# Editing an antibody against ribosomal protein bS6

The target is bS6, a protein of the small ribosomal subunit, from Anaplasmataceae. Its site combines a loop leading into a helix bearing glutamates, neighbouring strands, another loop and a stretch near the C-terminus.

Target sequence: MPLYEFTFIAQQGLTQYELEGLVKGLSSLLTKNGAELLKYEYWGLLDFAYTIDKMNKGHYCMIYIKATPSSMDEFKRKVRLNEDVLRFLCLKKDKLPKGDSLMIQANQV

Starting antibody Fv: VH: QVQLVQSGAEVKKPGASVKVSCKAFGYTFTNYYIHWVRQAPGQGLEWVGWINPNSGGTNYAQKFQGRVTMTRDTSISTAYMELSRLRSDDTAVYYCARAGIGKTGGNAFGYWGQGTMVTVSS VL: DIQMTQSPSSVSASVGDRVTIACRASQSVGNFLNWYQQRPGKAPQLLIYAASRLHSGVPSRFSGSGSGTDFTLTINSLQPEDFATYYCQQTYSRPLTFGGGTKLEIK

All structures and binding outcomes here are computed predictions, not measurements. Antibody residues are marked HC (heavy chain) or LC (light chain) and numbered sequentially along each chain; unmarked residues belong to the target. Each step edits the current lead, initially the starting antibody, and is compared with it.

## Step 1

Q: What follows from HC Thr104 to Leu and LC Gly30 to Lys?

A: Predicted affinity rises, and this becomes the current lead. In CDR-H3, HC Leu104 packs against target Asn107, which threonine only grazes. In CDR-L1, LC Lys30 forms a salt bridge with Glu20, where glycine has no lasting contact. HC Lys103 also gains a hydrogen bond to target Asn107. Either edit could be responsible.

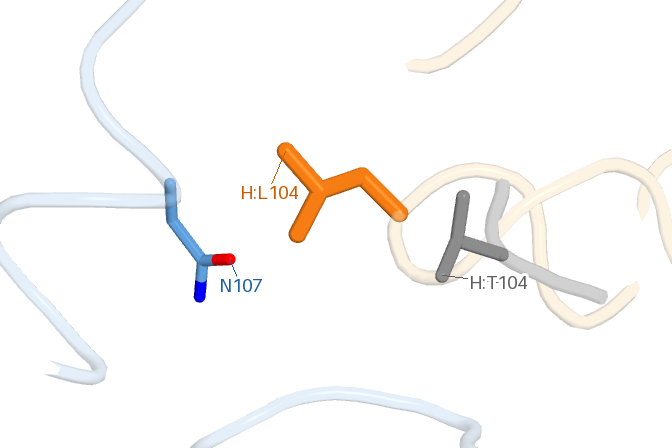
HC Thr104 to Leu beside target Asn107, with the old side chain gray, the new orange and the target blue. Each close-up shows one of several predicted models, with close polar atoms joined by dashes; the text follows the consensus of the predictions, so the two can differ.

## Step 2

Q: How do HC Ala99 to Glu and LC Arg53 to Gly fare?

A: Predicted affinity falls sharply, with no reliable binding pose. Glutamate may crowd Gln12, which alanine lightly touches from CDR-H3. Glycine in CDR-L2 removes the side chain that hydrogen-bonds to the backbone of target Asn107.

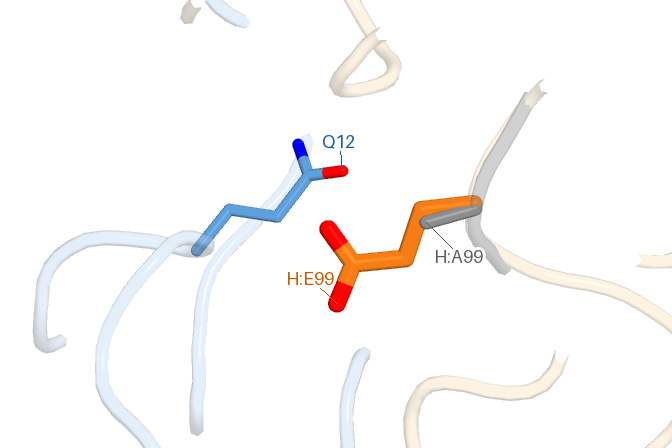
HC Ala99 to Glu, overlaid near Gln12.

## Step 3

Q: What about HC Leu104 to Asn with LC Phe32 to His?

A: Predicted affinity decreases greatly, and the complex is uncertain. The original residues pack against target Asn107 and Gln16, respectively; more polar replacements may pack less well.

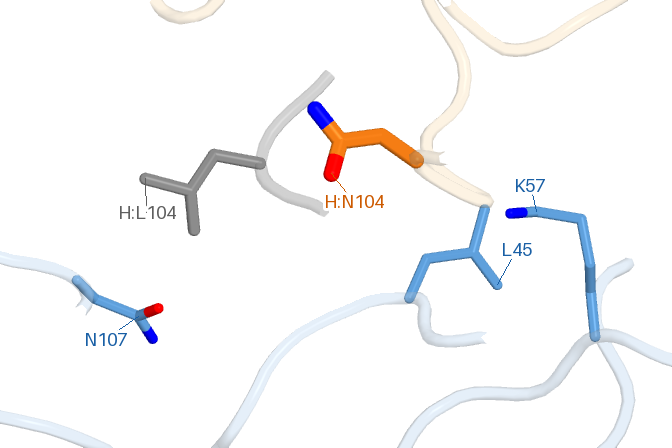
HC Leu104 to Asn, overlaid near target Leu45, Lys57 and Asn107.

## Step 4

Q: What happens with HC Tyr32 to Lys and HC Asn52 to Asp?

A: Predicted affinity falls steeply, leaving no dependable pose. The CDR-H1 tyrosine rests against Lys57, so lysine may bring charge repulsion. Aspartate adds charge where CDR-H2 grazes Gln11.

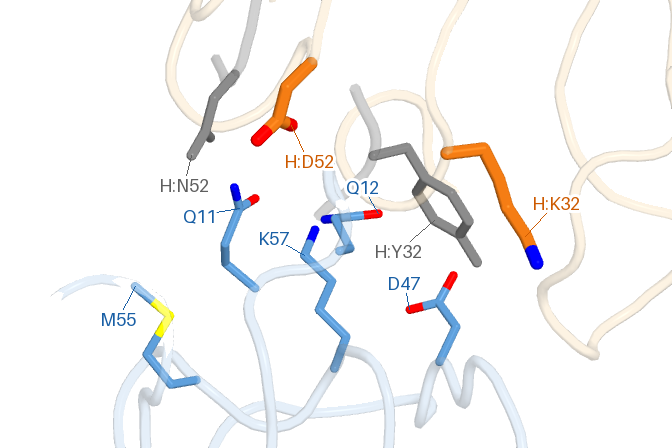
HC Tyr32 to Lys and HC Asn52 to Asp, with Gln11 and Lys57.

## Step 5

Q: What do HC Asn54 to Tyr and LC Tyr92 to Phe do?

A: Predicted affinity decreases greatly. HC Tyr54 loses asparagine's packing against Met55. In CDR-L3, LC Phe92 keeps the backbone bonds and ring packing but lacks the hydroxyl that bonds to Glu20. HC Tyr33 also loses its backbone bond to Gln12. Any of these losses could contribute.

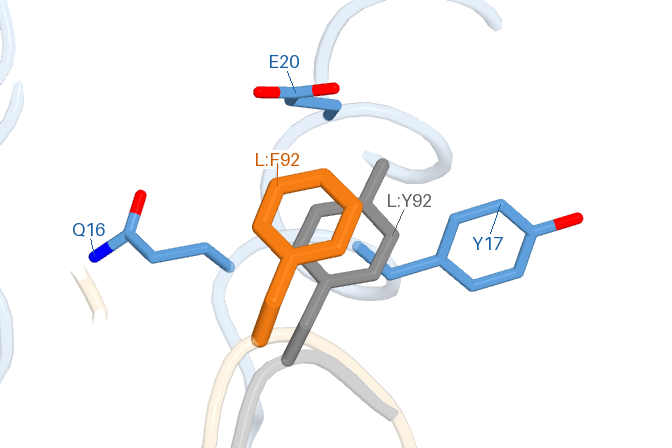
LC Tyr92 to Phe, with Gln16, Tyr17 and Glu20.

## Step 6

Q: How does HC Asn54 to Phe fare with HC Lys103 to Thr?

A: Predicted affinity falls sharply, and the new contacts are unknown. Lysine packs against target Leu46 and hydrogen-bonds to target Asn107, a reach threonine probably lacks. Phenylalanine may fit poorly beside Met55.

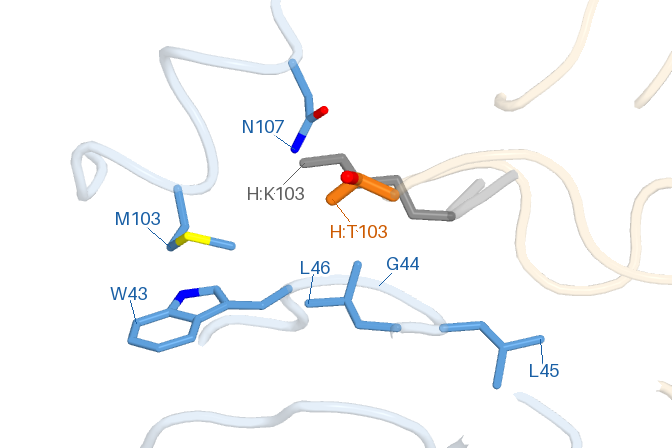
HC Lys103 to Thr, with target Leu45, Leu46 and Asn107.

## Step 7

Q: What comes of LC Arg53 to Tyr and LC Ser93 to Ala?

A: Predicted affinity decreases. Tyrosine only brushes target Asn107 and Gln108, losing arginine's hydrogen bond to the target backbone. Alanine packs against Tyr17 as serine does, so the lost bond is the likelier cause, though the edits are not separated.

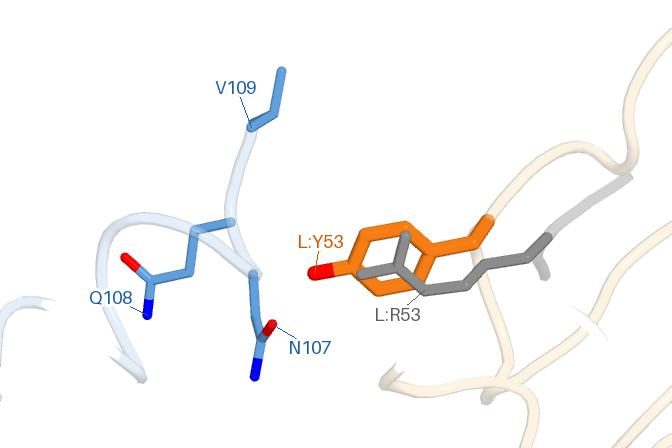
LC Arg53 to Tyr, with target Asn107, Gln108 and Val109.

## Step 8

Q: What if HC Tyr33 to Arg accompanies LC Tyr92 to Phe?

A: A large fall in predicted affinity follows, without a trustworthy pose. HC Tyr33 packs against and hydrogen-bonds to Gln12 and Gly13, a fit that flexible, charged arginine may not reproduce. The LC hydroxyl that bonds to Glu20 is again absent.

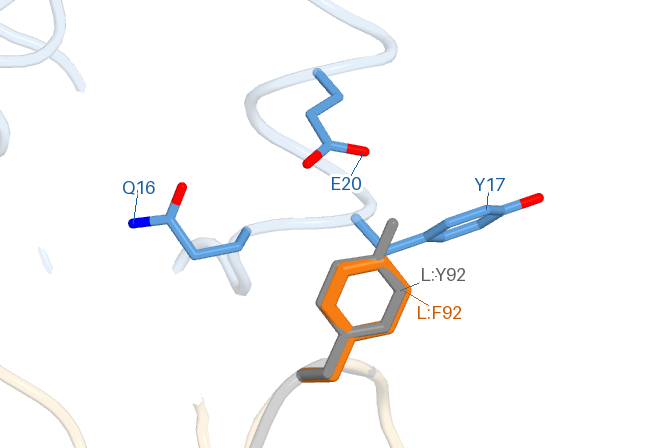
LC Tyr92 to Phe, overlaid near Gln16, Tyr17 and Glu20.

## Step 9

Q: What results from LC Phe32 to Leu and LC Tyr92 to Asn?

A: Predicted affinity falls steeply, and the antibody's placement is uncertain. Both original rings lie against Gln16, with the tyrosine also covering Tyr17 and Glu20. Smaller side chains probably cover less of this helix.

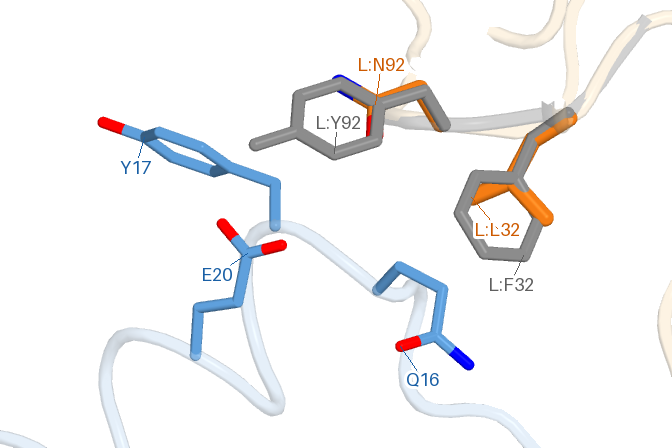
LC Tyr92 to Asn and LC Phe32 to Leu, overlaid near Gln16, Tyr17 and Glu20.

## Step 10

Q: How about HC Asn31 to Phe with LC Arg94 to Gln?

A: Predicted affinity decreases greatly; no reliable complex emerges. Phenylalanine cannot make asparagine's side-chain hydrogen bond to the Asn56 backbone, and neutral glutamine cannot keep arginine's salt bridge with Glu18. Both losses may matter.

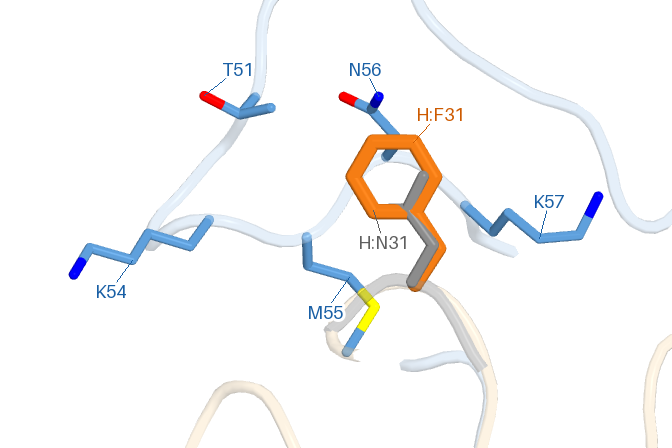
HC Asn31 to Phe, overlaid near Thr51, Met55 and Asn56.

## Step 11

Q: What do HC Lys103 to Ile and LC Leu96 to Tyr change?

A: Predicted affinity falls sharply, leaving the pose unresolved. Isoleucine lacks an amino group to bond with target Asn107. Tyrosine may be too bulky where leucine skims Thr15 from CDR-L3.

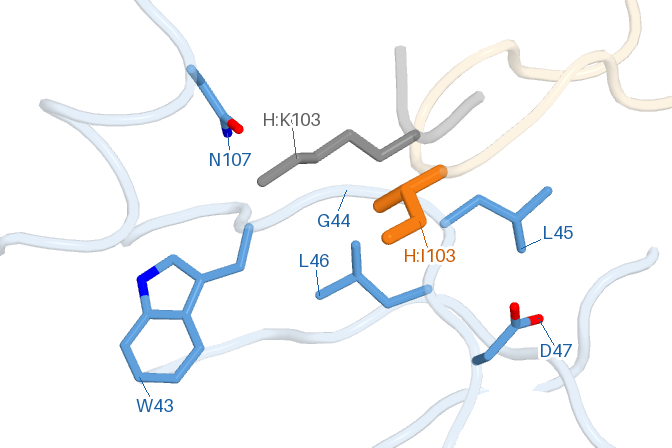
HC Lys103 to Ile, overlaid near target Leu45, Leu46 and Asn107.

## Step 12

Q: What follows from LC Arg53 to Ile and LC Leu96 to Asn?

A: Predicted affinity decreases steeply, without a dependable pose. Isoleucine cannot replace arginine's bond to the backbone of target Asn107. Leucine's faint contact with Thr15 explains little, though asparagine might disturb packing within the antibody.

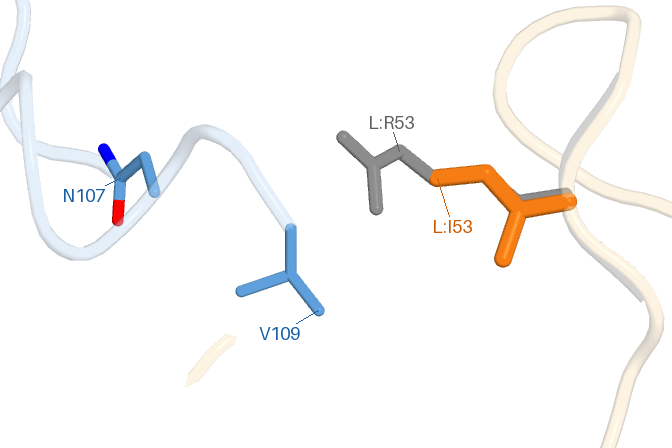
LC Arg53 to Ile, overlaid near target Asn107 and Val109.

## Step 13

Q: How do HC Leu104 to His and LC Tyr92 to Lys fare?

A: Predicted affinity falls a long way, and the pose is uncertain. Lysine could in principle pair with Glu20, but probably cannot replace a ring lying along the helix. Histidine may also alter packing against target Asn107.

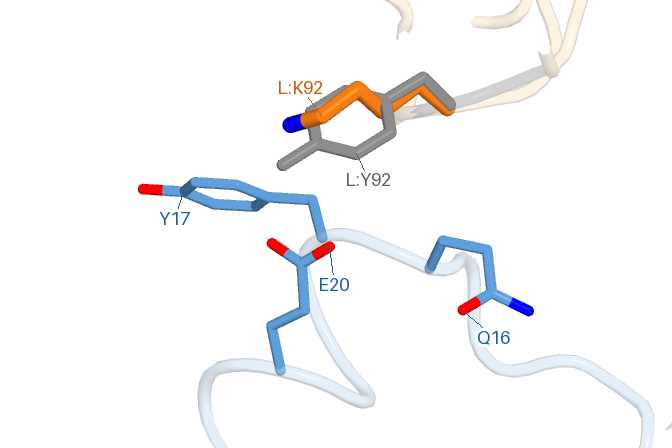
LC Tyr92 to Lys, overlaid near Gln16, Tyr17 and Glu20.

## Step 14

Q: What about HC Lys103 to Ile with LC Thr91 to Val?

A: Predicted affinity decreases greatly, with no convincing complex. Losing lysine's bond to target Asn107 may again contribute. Valine removes a hydroxyl from CDR-L3, but threonine's marginal contact with Thr15 offers little explanation.

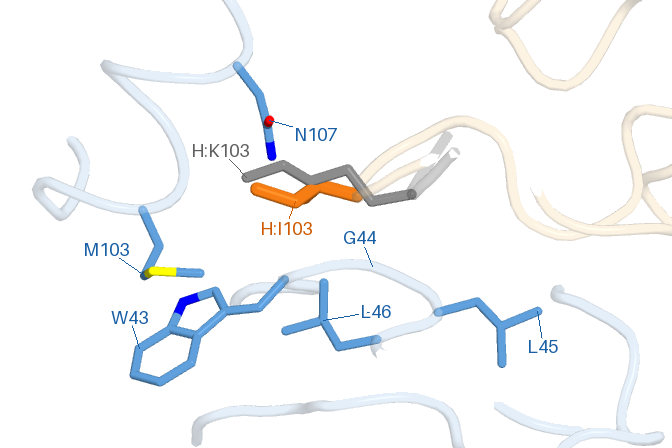
HC Lys103 to Ile, with target Leu45, Leu46 and Asn107.

## Step 15

Q: What happens with HC Ile101 to Pro and HC Leu104 to Thr?

A: Predicted affinity increases, and both edits join the current lead. HC Pro101 just grazes Asp47, where isoleucine has no stable contact. HC Thr104, the starting residue, gives up packing against target Asn107 and takes over backbone pairing with Leu45 from HC Lys103.

HC Asn31 gains hydrogen bonds to Thr51 and Asn56, while HC Tyr33 loses its bond to Gly13. Proline restricts the backbone and may reshape CDR-H3, but neither edit is tested alone.

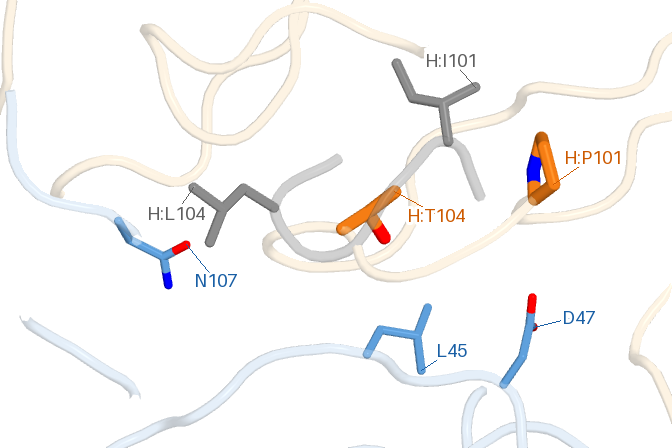
HC Leu104 to Thr and HC Ile101 to Pro, with target Leu45, Asp47 and Asn107.

## Step 16

Q: What comes of HC Ala99 to Phe and HC Lys103 to Pro?

A: Predicted affinity falls. Phenylalanine packs against Leu45, whereas alanine meets Lys57. Proline loses lysine's packing against Leu46 and only brushes Asp47. New hydrogen bonds link HC Tyr32 to Asp47 and HC Asn107 to Tyr42, but HC Asn31 loses its recently gained bonds, and the losses apparently dominate.

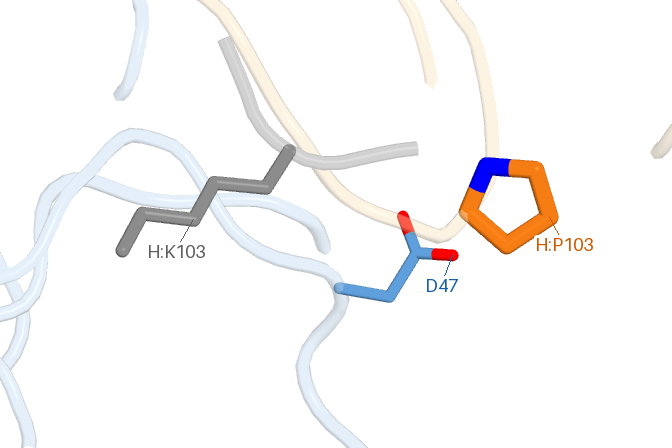
HC Lys103 to Pro beside Asp47.

## Step 17

Q: What results from HC Lys103 to Ile and HC Asn107 to Phe?

A: Predicted affinity decreases sharply, with no reliable placement. Phenylalanine cannot keep the hydrogen bond from HC Asn107 to the Gln12 backbone, and branched isoleucine may fit Leu46 less well than lysine.

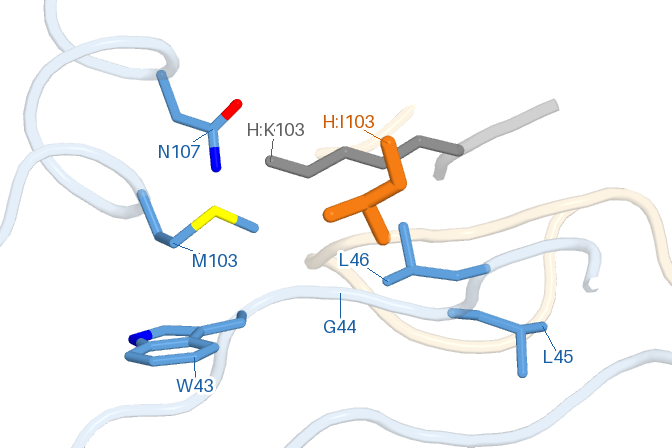
HC Lys103 to Ile, overlaid near target Leu45, Leu46 and Asn107.

## Step 18

Q: What do HC Tyr33 to Lys and HC Asn52 to Ile do?

A: Predicted affinity falls steeply, and the complex is uncertain. The tyrosine hydrogen-bonds to Gln11 and packs against Gln12, Gly13 and Met55; lysine probably cannot replace its flat ring. Asparagine's slight contact with Met55 explains little.

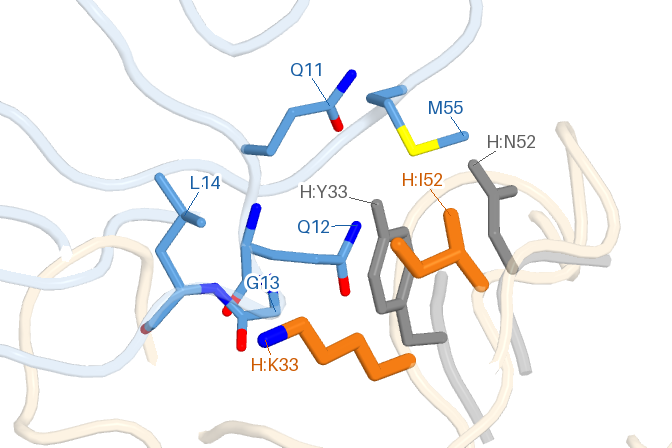
HC Tyr33 to Lys and HC Asn52 to Ile, overlaid near Gln11, Gln12, Gly13 and Met55.

## What this target wants from a binder

The best design comes from step 15: VH: QVQLVQSGAEVKKPGASVKVSCKAFGYTFTNYYIHWVRQAPGQGLEWVGWINPNSGGTNYAQKFQGRVTMTRDTSISTAYMELSRLRSDDTAVYYCARAGPGKTGGNAFGYWGQGTMVTVSS VL: DIQMTQSPSSVSASVGDRVTIACRASQSVKNFLNWYQQRPGKAPQLLIYAASRLHSGVPSRFSGSGSGTDFTLTINSLQPEDFATYYCQQTYSRPLTFGGGTKLEIK

It differs from the start by HC Ile101 to Pro and LC Gly30 to Lys. Its predicted affinity is far higher, and its interface is modelled with moderate confidence.

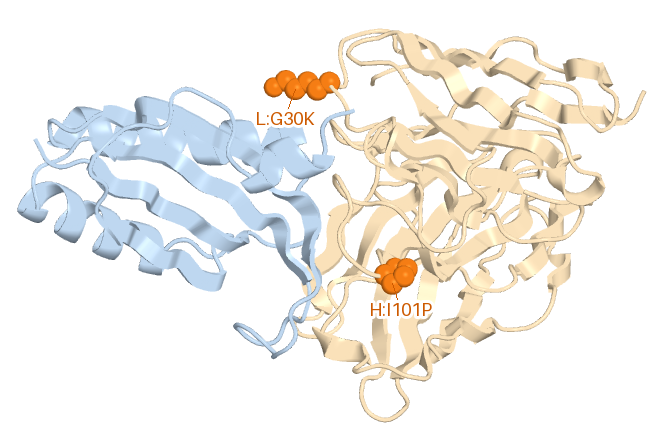
The final complex, with the target pale blue, the antibody pale orange and side chains differing from the start as orange spheres.

Because the edits come in pairs, preferences at single positions are inferences. Along the target helix, the predictions favor aromatic LC Phe32 and LC Tyr92, with positive LC Lys30 and LC Arg94 facing Glu20 and Glu18. Around the target loops, they favor rings at HC Tyr32, HC Tyr33 and HC Trp50, and compact amides at HC Asn31, HC Asn54 and HC Asn107. Near Leu45, Leu46, Asp47 and Lys57, they favor small HC Ala99, rigid HC Pro101, long HC Lys103 and backbone hydrogen bonds from HC Gly102 and HC Thr104.

The predictions disfavor replacing interface rings with charged or smaller side chains, putting bulky rings in place of those asparagines, and removing the polar tips of LC Arg53, LC Tyr92, LC Arg94 or HC Lys103.